# A nanobody on a bacterial DUF1653 protein, one mutant at a time

The target is a DUF1653 domain-containing protein from Bacteria, and the binder is a 126-residue nanobody (VHH).

Target sequence: MAYMHKNSKGESYYLHGRMVTLRGGLKLKIFYFARKPKGKDEIEAIPDGYKVVENKRTGLPMLKKAK

Starting nanobody: QVQLVESGGGLVQAGGSLRLSCAASGRTFNINIMGWFRQAQGKEREFVATIYFNLDKIYYTNSVKGRFTISRDDATNTVYLQMNSLKPEDTAIYYCAALAFLVNTEDGDLRIPEYWGQGTQVTVSS

Predicted structure:
């Protein structure tokens, strides 16, 4: 089950993670929120050391390093 | 669209230093990762250094650790690569790259377009 964040506008967002490969061979895990759980790539909890911040204009959440 | 413009390349003697800059312009609010890649003559483009902005994660390829430092100026959407203790093997065209995270919030579809600068030549003489 994906971690759910309800933004300041009452909208539900679900946390996902995906591995991407950059040109030149670097692999990174990226995190993003979407309005619906996709059934794959879902992350059940905020990774340790991170918090959710919200775009003030749109309400879109994103992960940010805690302190 | 995002445009990336590199600057700061040039010719330097071994042991010297250079500071590269990459300014991003256009639709920059979706950019989550920026970094530097390089391509030596006759070789494939290789990773040098990246910053994943909100996670405050920085990655370096092993051959530059302790010599190169990537940093970011949040106010100007500019990243820098401070290159110290340069060696002839660092000679290459250095490219700035950026990844934007485009999420369709209705269906959750994620696209990650890559943007690249034109490159700046760094030449380290022995």
């Amino acid at each position: 089950m994906a971690y759910m964040h309800k933004n300041s506008k009452g909208e539900s967002y679900y946390l996902h993670g995906r591995m991407v490969t950059l040109r030149g061979g670097l692999k990174l895990k990226i995190f993003y929120f979407a309005r619906k759980p996709k059934g794959k790539d879902e992350i059940e909890a905020i990774p340790d050391g991170y918090k959710v911040v919200e775009n003030k204009r749109t309400g879109l959440p994103m992960l940010k390093k805690a302190k | 669209q995002v445009q990336l413009v590199e600057s700061g390349g040039g010719l330097v003697q071994a042991g010297g230093s250079l500071r590269l800059s990459c300014a991003a312009s256009g639709r920059t609010f979706n950019i989550n990762i920026m970094g530097w890649f390089r391509q030596a003559q006759g070789k494939e483009r290789e990773f040098v250094a990246t910053i994943y902005f909100n996670l405050d994660k920085i990655y370096y390829t092993n051959s530059v650790k302790g010599r190169f430092t990537i940093s970011r100026d949040d106010a100007t959407n500019t990243v820098y690569l401070q290159m110290n203790s340069l060696k002839p093997e660092d000679t290459a065209i250095y490219y700035c790259a950026a990844l934007a995270f485009l999420v369709n919030t209705e269906d959750g579809d994620l696209r990650i377009p890559e943007y690249w600068g034109q490159g700046t030549q760094v030449t380290v003489s022995s």

No lab measurement stands behind any of this: the structures are computed models, and each effect is called from how a structure prediction model rates the interface.

In the starting model, the nanobody lies across target strands rich in greasy side chains, among them Val20, Leu22, Leu26, Leu28 and Ile30. Its CDR2 reaches Phe31, Tyr50, Leu63 and Lys65 through Tyr52, Asn54, Leu55 and Asp56. Its CDR3 lays Leu99, Phe101, Leu110 and Ile112 along the strands, while Glu114 forms a salt bridge with the target's Arg23. Framework residues Phe37, Phe47 and Trp116 pack around Arg23, Gly24 and Leu26.

## 1. Aspartate at 50, leucine at 101

The predicted verdict on aspartate in place of Thr50 (CDR2) together with leucine in place of Phe101 (CDR3) is strongly reduced binding. The starting design remains the best design so far. There, Thr50 packs on the target's Leu26 and Phe101 on its Ile30; the mutant has no reliably placed interface to compare. A charge facing greasy Leu26 is a plausible problem, but the two replacements can't be separated.

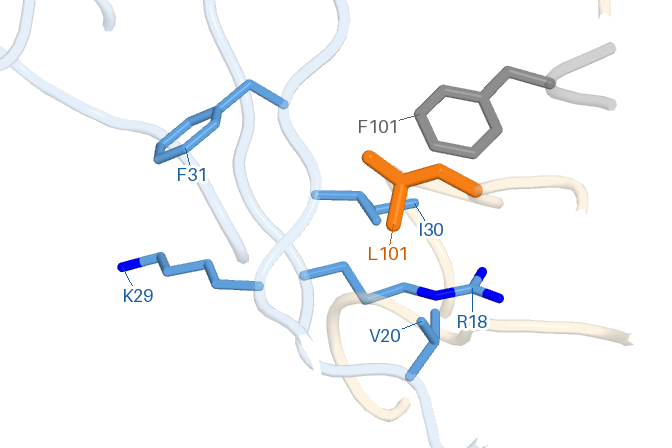
Leucine in place of Phe101, laid onto the earlier design's pose near target residues Val20, Ile30 and Phe31; old side chain gray, new one orange, target blue. Only one of the repeated predictions is pictured each time, with dashes for its possible hydrogen bonds; the discussion ignores those that don't recur across predictions.

## 2. Asparagine at 52, tyrosine at 55

Asparagine in place of Tyr52 plus tyrosine in place of Leu55, both in CDR2: predicted affinity, a large loss. The best design so far is unchanged. Its Tyr52 packs on the target's Ile30 and its side chain hydrogen-bonds the backbone of Phe31, while Leu55 packs on Phe31, Tyr50 and Leu63. The mutant's pose is too uncertain to read. Asparagine probably gives up greasy surface, though either replacement could be responsible.

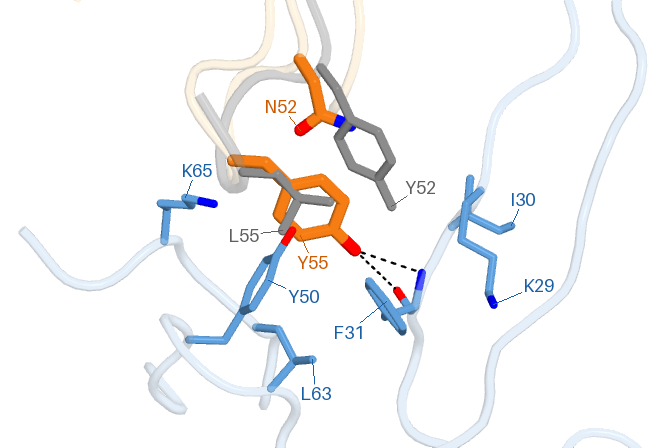
Asparagine in place of Tyr52 and tyrosine in place of Leu55, beside target residues Ile30, Phe31, Tyr50 and Leu63.

## 3. Leucine at 56, arginine at 99

According to the prediction, leucine in place of Asp56 (CDR2) with arginine in place of Leu99 (CDR3) makes the binder much worse at holding the target. The mutant is dropped. In the best design so far, Asp56 sits against the target's Lys65 and Leu99 against its Leu22. The new contacts can't be trusted, but the pair removes a negative charge near a lysine and puts a positive one near a leucine, which likely suits neither spot.

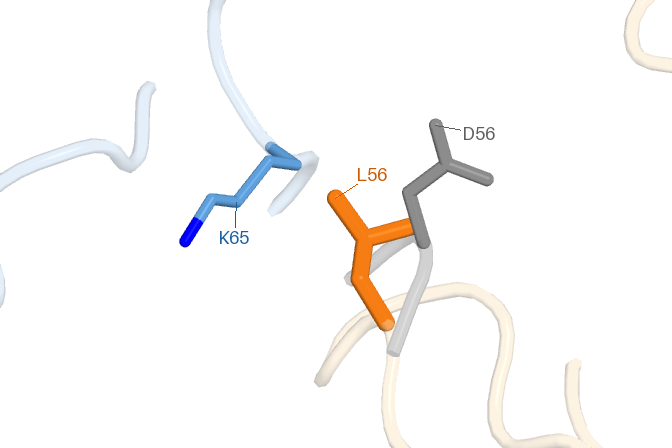
Leucine in place of Asp56, next to the target's Lys65.

## 4. Phenylalanine at 52

Comment attached to phenylalanine in place of Tyr52 in CDR2: it seems to hurt binding, by the model's reckoning. The best design so far keeps its tyrosine. Phenylalanine is tyrosine without the hydroxyl, so the hydrogen bond to the backbone of the target's Phe31 disappears, and the ring now packs on Leu28 instead of Ile30. New CDR3 contacts, Val103 on Ala34 and Thr105 on Arg35, don't make up for it. The lost polar contact is the likeliest reason.

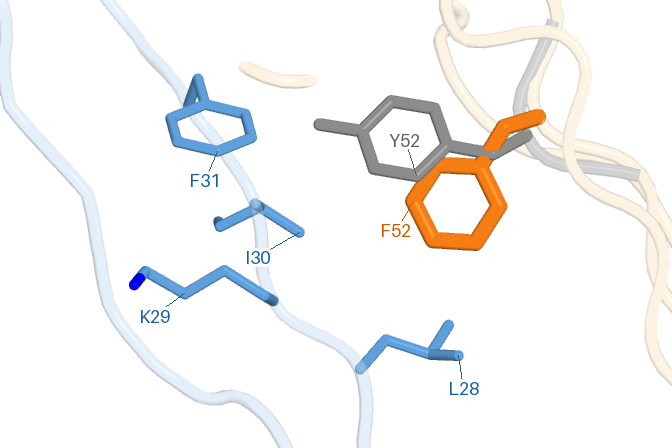
Phenylalanine in place of Tyr52, with target residues Leu28, Ile30 and Phe31.

## 5. Valine at 101

The predicted affinity of the mutant with valine in place of Phe101, in CDR3, probably stays level with the best design so far, which is kept. Valine still packs on the target's Ile30, as phenylalanine does. Nearby, Thr105 gains contact with Tyr13, and Glu106 gains a salt bridge with Arg35. A smaller side chain that is still greasy may be enough here.

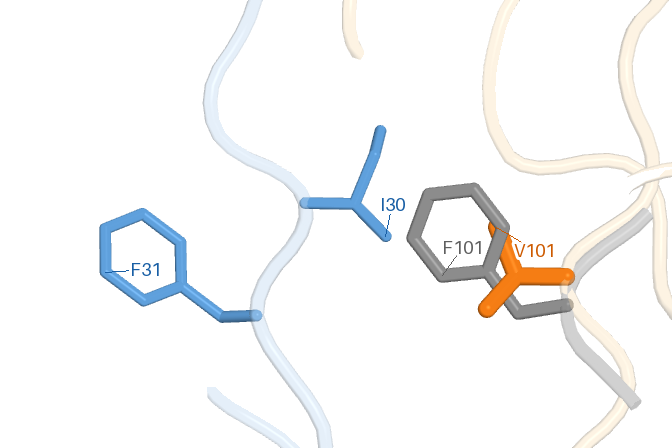
Valine in place of Phe101, against target residues Ile30 and Phe31.

## 6. Tyrosine at 99

The predicted verdict on tyrosine in place of Leu99, in CDR3, is essentially unchanged binding, so the best design so far stands. Both side chains pack on the target's Leu22. Elsewhere, binder Tyr52 loses its hydrogen bond to the backbone of Phe31. An aromatic ring presumably covers Leu22 about as well as leucine does.

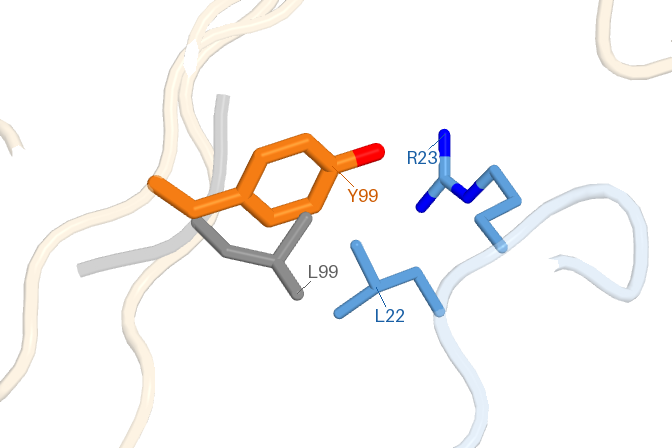
Tyrosine in place of Leu99, near target residues Leu22 and Arg23.

## 7. Glutamate at 56, histidine at 108

Glutamate in place of Asp56 (CDR2) and histidine in place of Gly108 (CDR3): predicted affinity, a gain. This mutant becomes the best design so far. Glutamate keeps the negative charge beside the target's Lys65. Gly108, which has no side chain, offered a backbone hydrogen bond to Lys38; His108 packs on Arg35 and Lys36 instead. Val103 also picks up Ala34. The added side chain at 108 may help, but the replacements came together and neither can be credited alone.

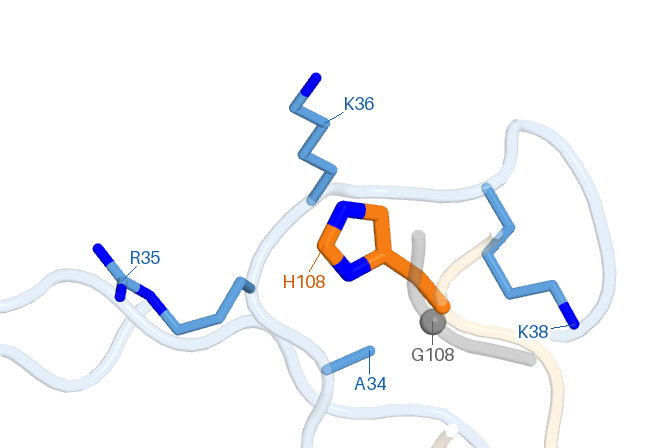
Histidine in place of Gly108, among target residues Arg35, Lys36 and Lys38.

## 8. Glycine at 52, tyrosine at 114

According to the prediction, glycine in place of Tyr52 (CDR2) with tyrosine in place of Glu114 (CDR3) makes the binder much worse at holding the target. The best design so far is retained. Its Tyr52 packs on the target's Leu28 and Ile30 and hydrogen-bonds the backbone of Phe31; its Glu114 forms a salt bridge with Arg23. Neither glycine nor tyrosine can replace what was there in kind, though the mutant's own pose is too unsure to show which loss matters more.

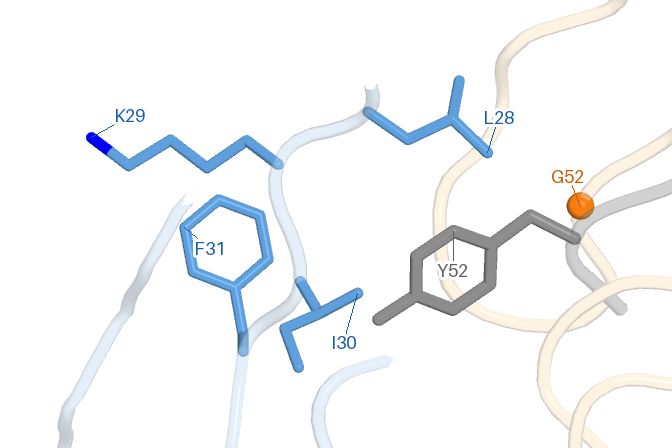
Glycine in place of Tyr52, facing target residues Leu28, Ile30 and Phe31.

## 9. Tyrosine at 101

Comment attached to tyrosine in place of Phe101 in CDR3: it seems to hurt binding badly, in the model's view. The phenylalanine stays. Tyrosine leaves the target's Ile30, packs on Tyr32 and hydrogen-bonds the backbone of Phe33. Meanwhile Asp109 loses its salt bridge with Lys38, and Tyr59 its contact with Leu26. The polar hydroxyl probably fits poorly where a purely greasy side chain had been.

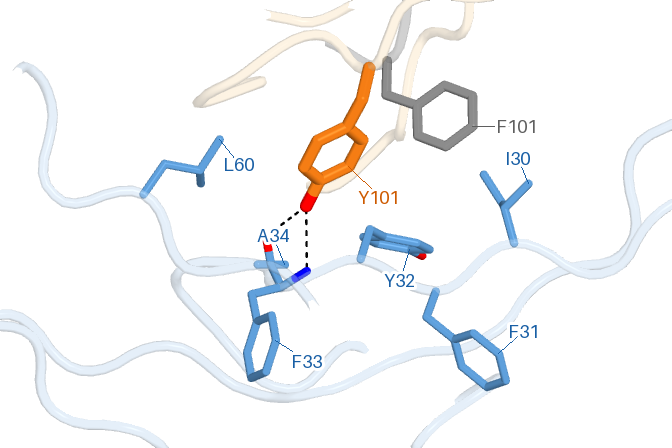
Tyrosine in place of Phe101, with target residues Ile30, Tyr32 and Phe33.

## 10. Tyrosine at 55

The predicted affinity of the mutant with tyrosine in place of Leu55, in CDR2, probably sinks far below the best design so far, which is not altered. At the site itself this looks odd: tyrosine still packs on the target's Phe31, Tyr50 and Leu63, and adds a hydrogen bond to the backbone of Phe31. But Ile33 lets go of Leu28, and Tyr52 loses its own bond to the Phe31 backbone. The bulkier side chain may be crowding its neighbors.

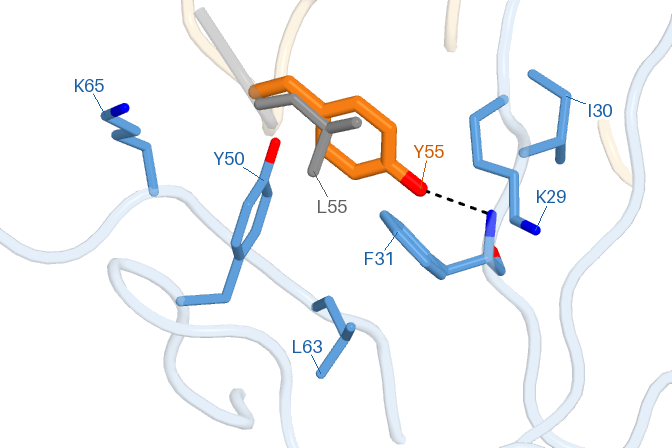
Tyrosine in place of Leu55, around target residues Phe31, Tyr50 and Leu63.

## 11. Tyrosine at 54

The predicted verdict on tyrosine in place of Asn54, in CDR2, is reduced binding, and the best design so far keeps asparagine. The backbone pairing with the target's Lys65 survives, as does packing on Lys64, and tyrosine adds Met62. The cost appears next door: Tyr52 loses Ile30 and swaps its hydrogen bond from the backbone of Phe31 to that of Lys29. The larger side chain probably disturbs this neighbor.

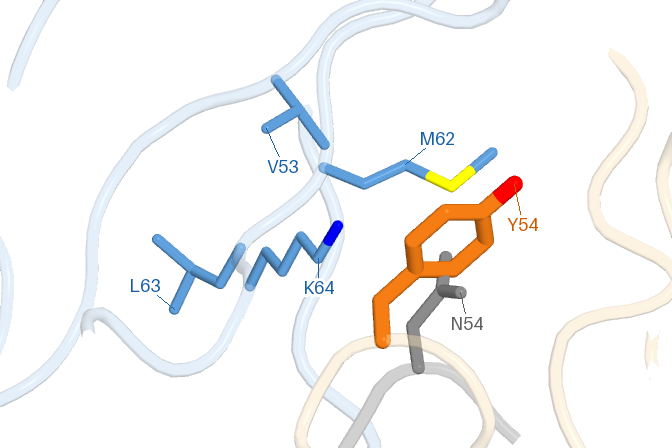
Tyrosine in place of Asn54, near target residues Met62, Leu63 and Lys64.

## 12. Tyrosine at 110

Tyrosine in place of Leu110, in CDR3: predicted affinity, a large loss. The leucine is kept. In the best design so far, Leu110 packs on the target's Arg18, Ile30 and Tyr32, and its backbone hydrogen-bonds Arg18. Tyrosine only grazes Arg18, and Asp109 also loses its salt bridge with Lys38. The bigger, more polar side chain likely doesn't fit the space leucine used.

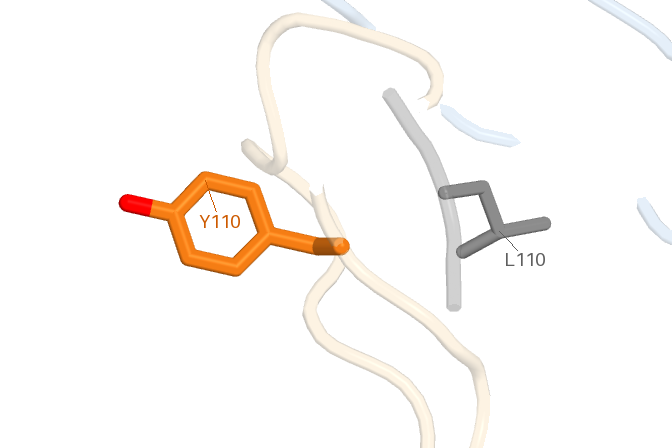
Tyrosine in place of Leu110, with the old binder laid onto the new pose; no target residue is close enough to be drawn.

## 13. Isoleucine at 53, phenylalanine at 99

According to the prediction, isoleucine in place of Phe53 (CDR2) with phenylalanine in place of Leu99 (CDR3) makes the binder better at holding the target. The mutant is now the best design so far. Residue 53 has no steady target contact before or after, and residue 99 packs on the target's Leu22 both times. Ile33 and Phe37 even lose contacts, with Leu28 and Leu22 respectively. So the contacts don't explain the gain, nor say which replacement brings it.

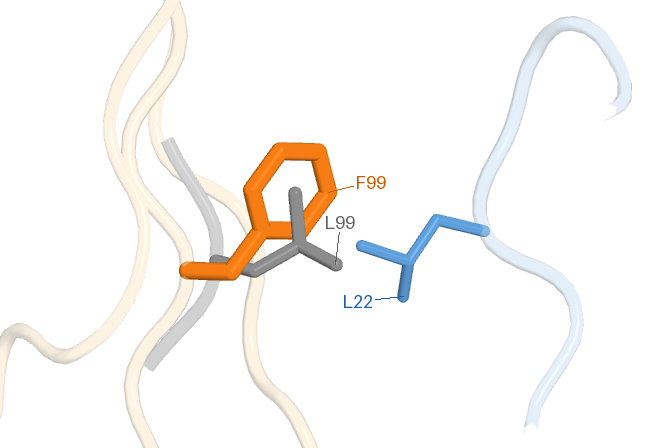
Phenylalanine in place of Leu99, against the target's Leu22.

## 14. Proline at 105

Comment attached to proline in place of Thr105 in CDR3: it seems to hurt binding severely, as modelled. The best design so far keeps threonine, which has no steady target contact. Proline merely brushes the target's Tyr32, yet the whole pose shifts. Proline restricts the backbone, so it may be forcing the loop into a less suitable shape.

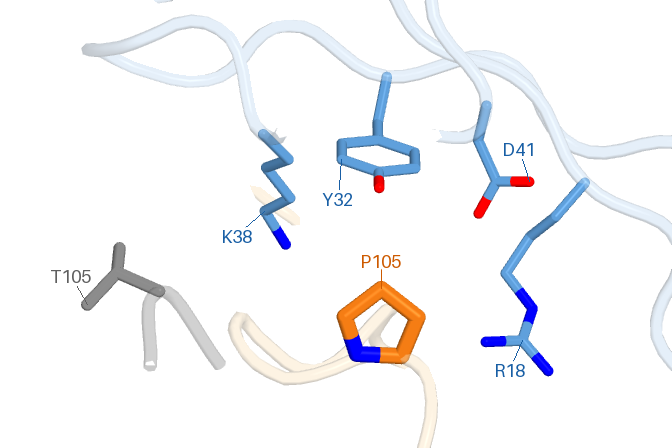
Proline in place of Thr105, with the old binder laid onto the new pose, near target residues Arg18, Tyr32 and Lys38.

## 15. Tryptophan at 99, phenylalanine at 110

The predicted affinity of the mutant with tryptophan in place of Phe99 and phenylalanine in place of Leu110, both in CDR3, probably sinks far below the best design so far, which carries on as it was. There, Phe99 packs on the target's Leu22, and Leu110 on Arg18, Ile30 and Tyr32. The mutant's contacts are not dependable. Both new side chains are larger, so crowding is a fair guess, without saying which one causes it.

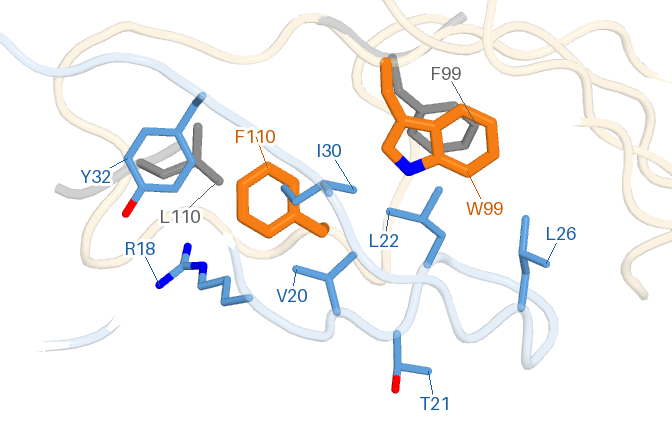
Tryptophan in place of Phe99 and phenylalanine in place of Leu110, laid onto the earlier design's pose by target residues Arg18, Leu22, Ile30 and Tyr32.

## 16. Leucine at 33

The predicted verdict on leucine in place of Ile33, in CDR1, is improved binding, and this mutant becomes the best design so far. Isoleucine packs on the target's Leu22; leucine, equally greasy but branched differently, packs on Leu28. Several contacts elsewhere are lost, but Thr105 now touches Tyr13 and pairs backbone to backbone with Arg35, where Glu106 also packs. The new branching may simply suit the strands better.

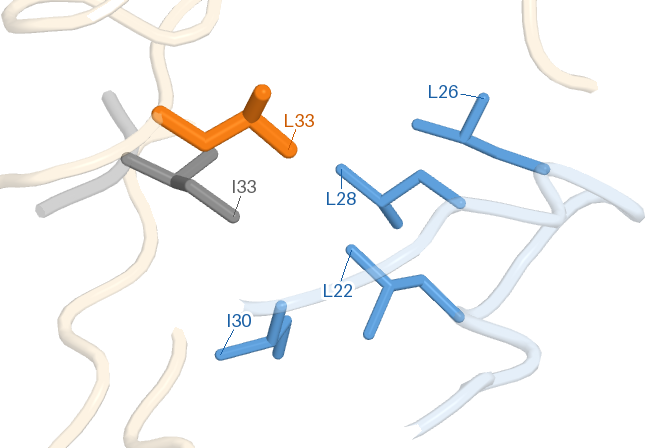
Leucine in place of Ile33, between target residues Leu22, Leu26 and Leu28.

## 17. Proline at 105, threonine at 113

Proline in place of Thr105 and threonine in place of Pro113, both in CDR3: predicted affinity, parity. The best design so far is left alone. Proline keeps the backbone pairing with the target's Arg35 and trades packing on Tyr13 and Ala34 for Leu60. Residue 113 has no steady contact either way. Retaining that pairing may be why proline is tolerated here, though the second replacement could contribute.

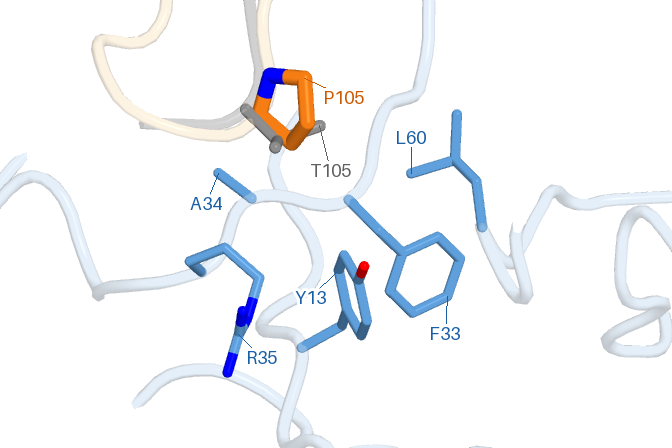
Proline in place of Thr105, with target residues Tyr13, Ala34, Arg35 and Leu60.

## The final design and what this target wants

The overall best is the mutant with Leu33, carrying Ile53, Glu56, Phe99 and His108 as well. Its predicted affinity is far above the start's.

Final nanobody: QVQLVESGGGLVQAGGSLRLSCAASGRTFNINLMGWFRQAQGKEREFVATIYINLEKIYYTNSVKGRFTISRDDATNTVYLQMNSLKPEDTAIYYCAAFAFLVNTEDHDLRIPEYWGQGTQVTVSS

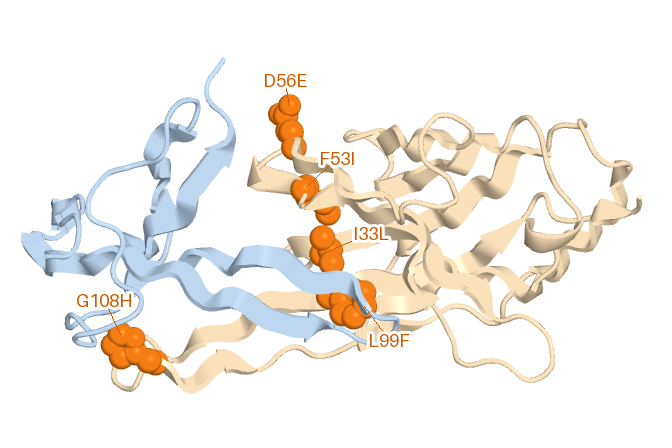
The whole final complex, target pale blue and binder pale orange, with the side chains that differ from the start as orange spheres.

The predictions favor greasy side chains of the right size over the target's strands. Leucine does better than isoleucine at 33. Leucine is the best choice tried at 55 and 110; tyrosine alone fails at both. Position 101 accepts phenylalanine or valine but not tyrosine. Position 99 tolerates leucine or tyrosine, and phenylalanine arrived with a gain it shares with Ile53.

Tyr52 is worth keeping for its ring and its hydroxyl, although its bond to the Phe31 backbone also vanished in two mutants that held level. Asn54 is better left small.

Near the target's positive charges, acids make sense: Glu56 by Lys65 and Glu114 by Arg23, though the mutants lacking them changed other residues too. His108, in the final model, packs on His16, Tyr32, Ala34 and Lys38 and hydrogen-bonds Tyr32 and the Lys36 backbone, but its gain came jointly with Glu56.

What to avoid, then, is extra bulk at 54, 55 and 110, and probably charge facing the greasy strands. Proline at 105 depends on context: costly in one design, neutral in a later one alongside Thr113.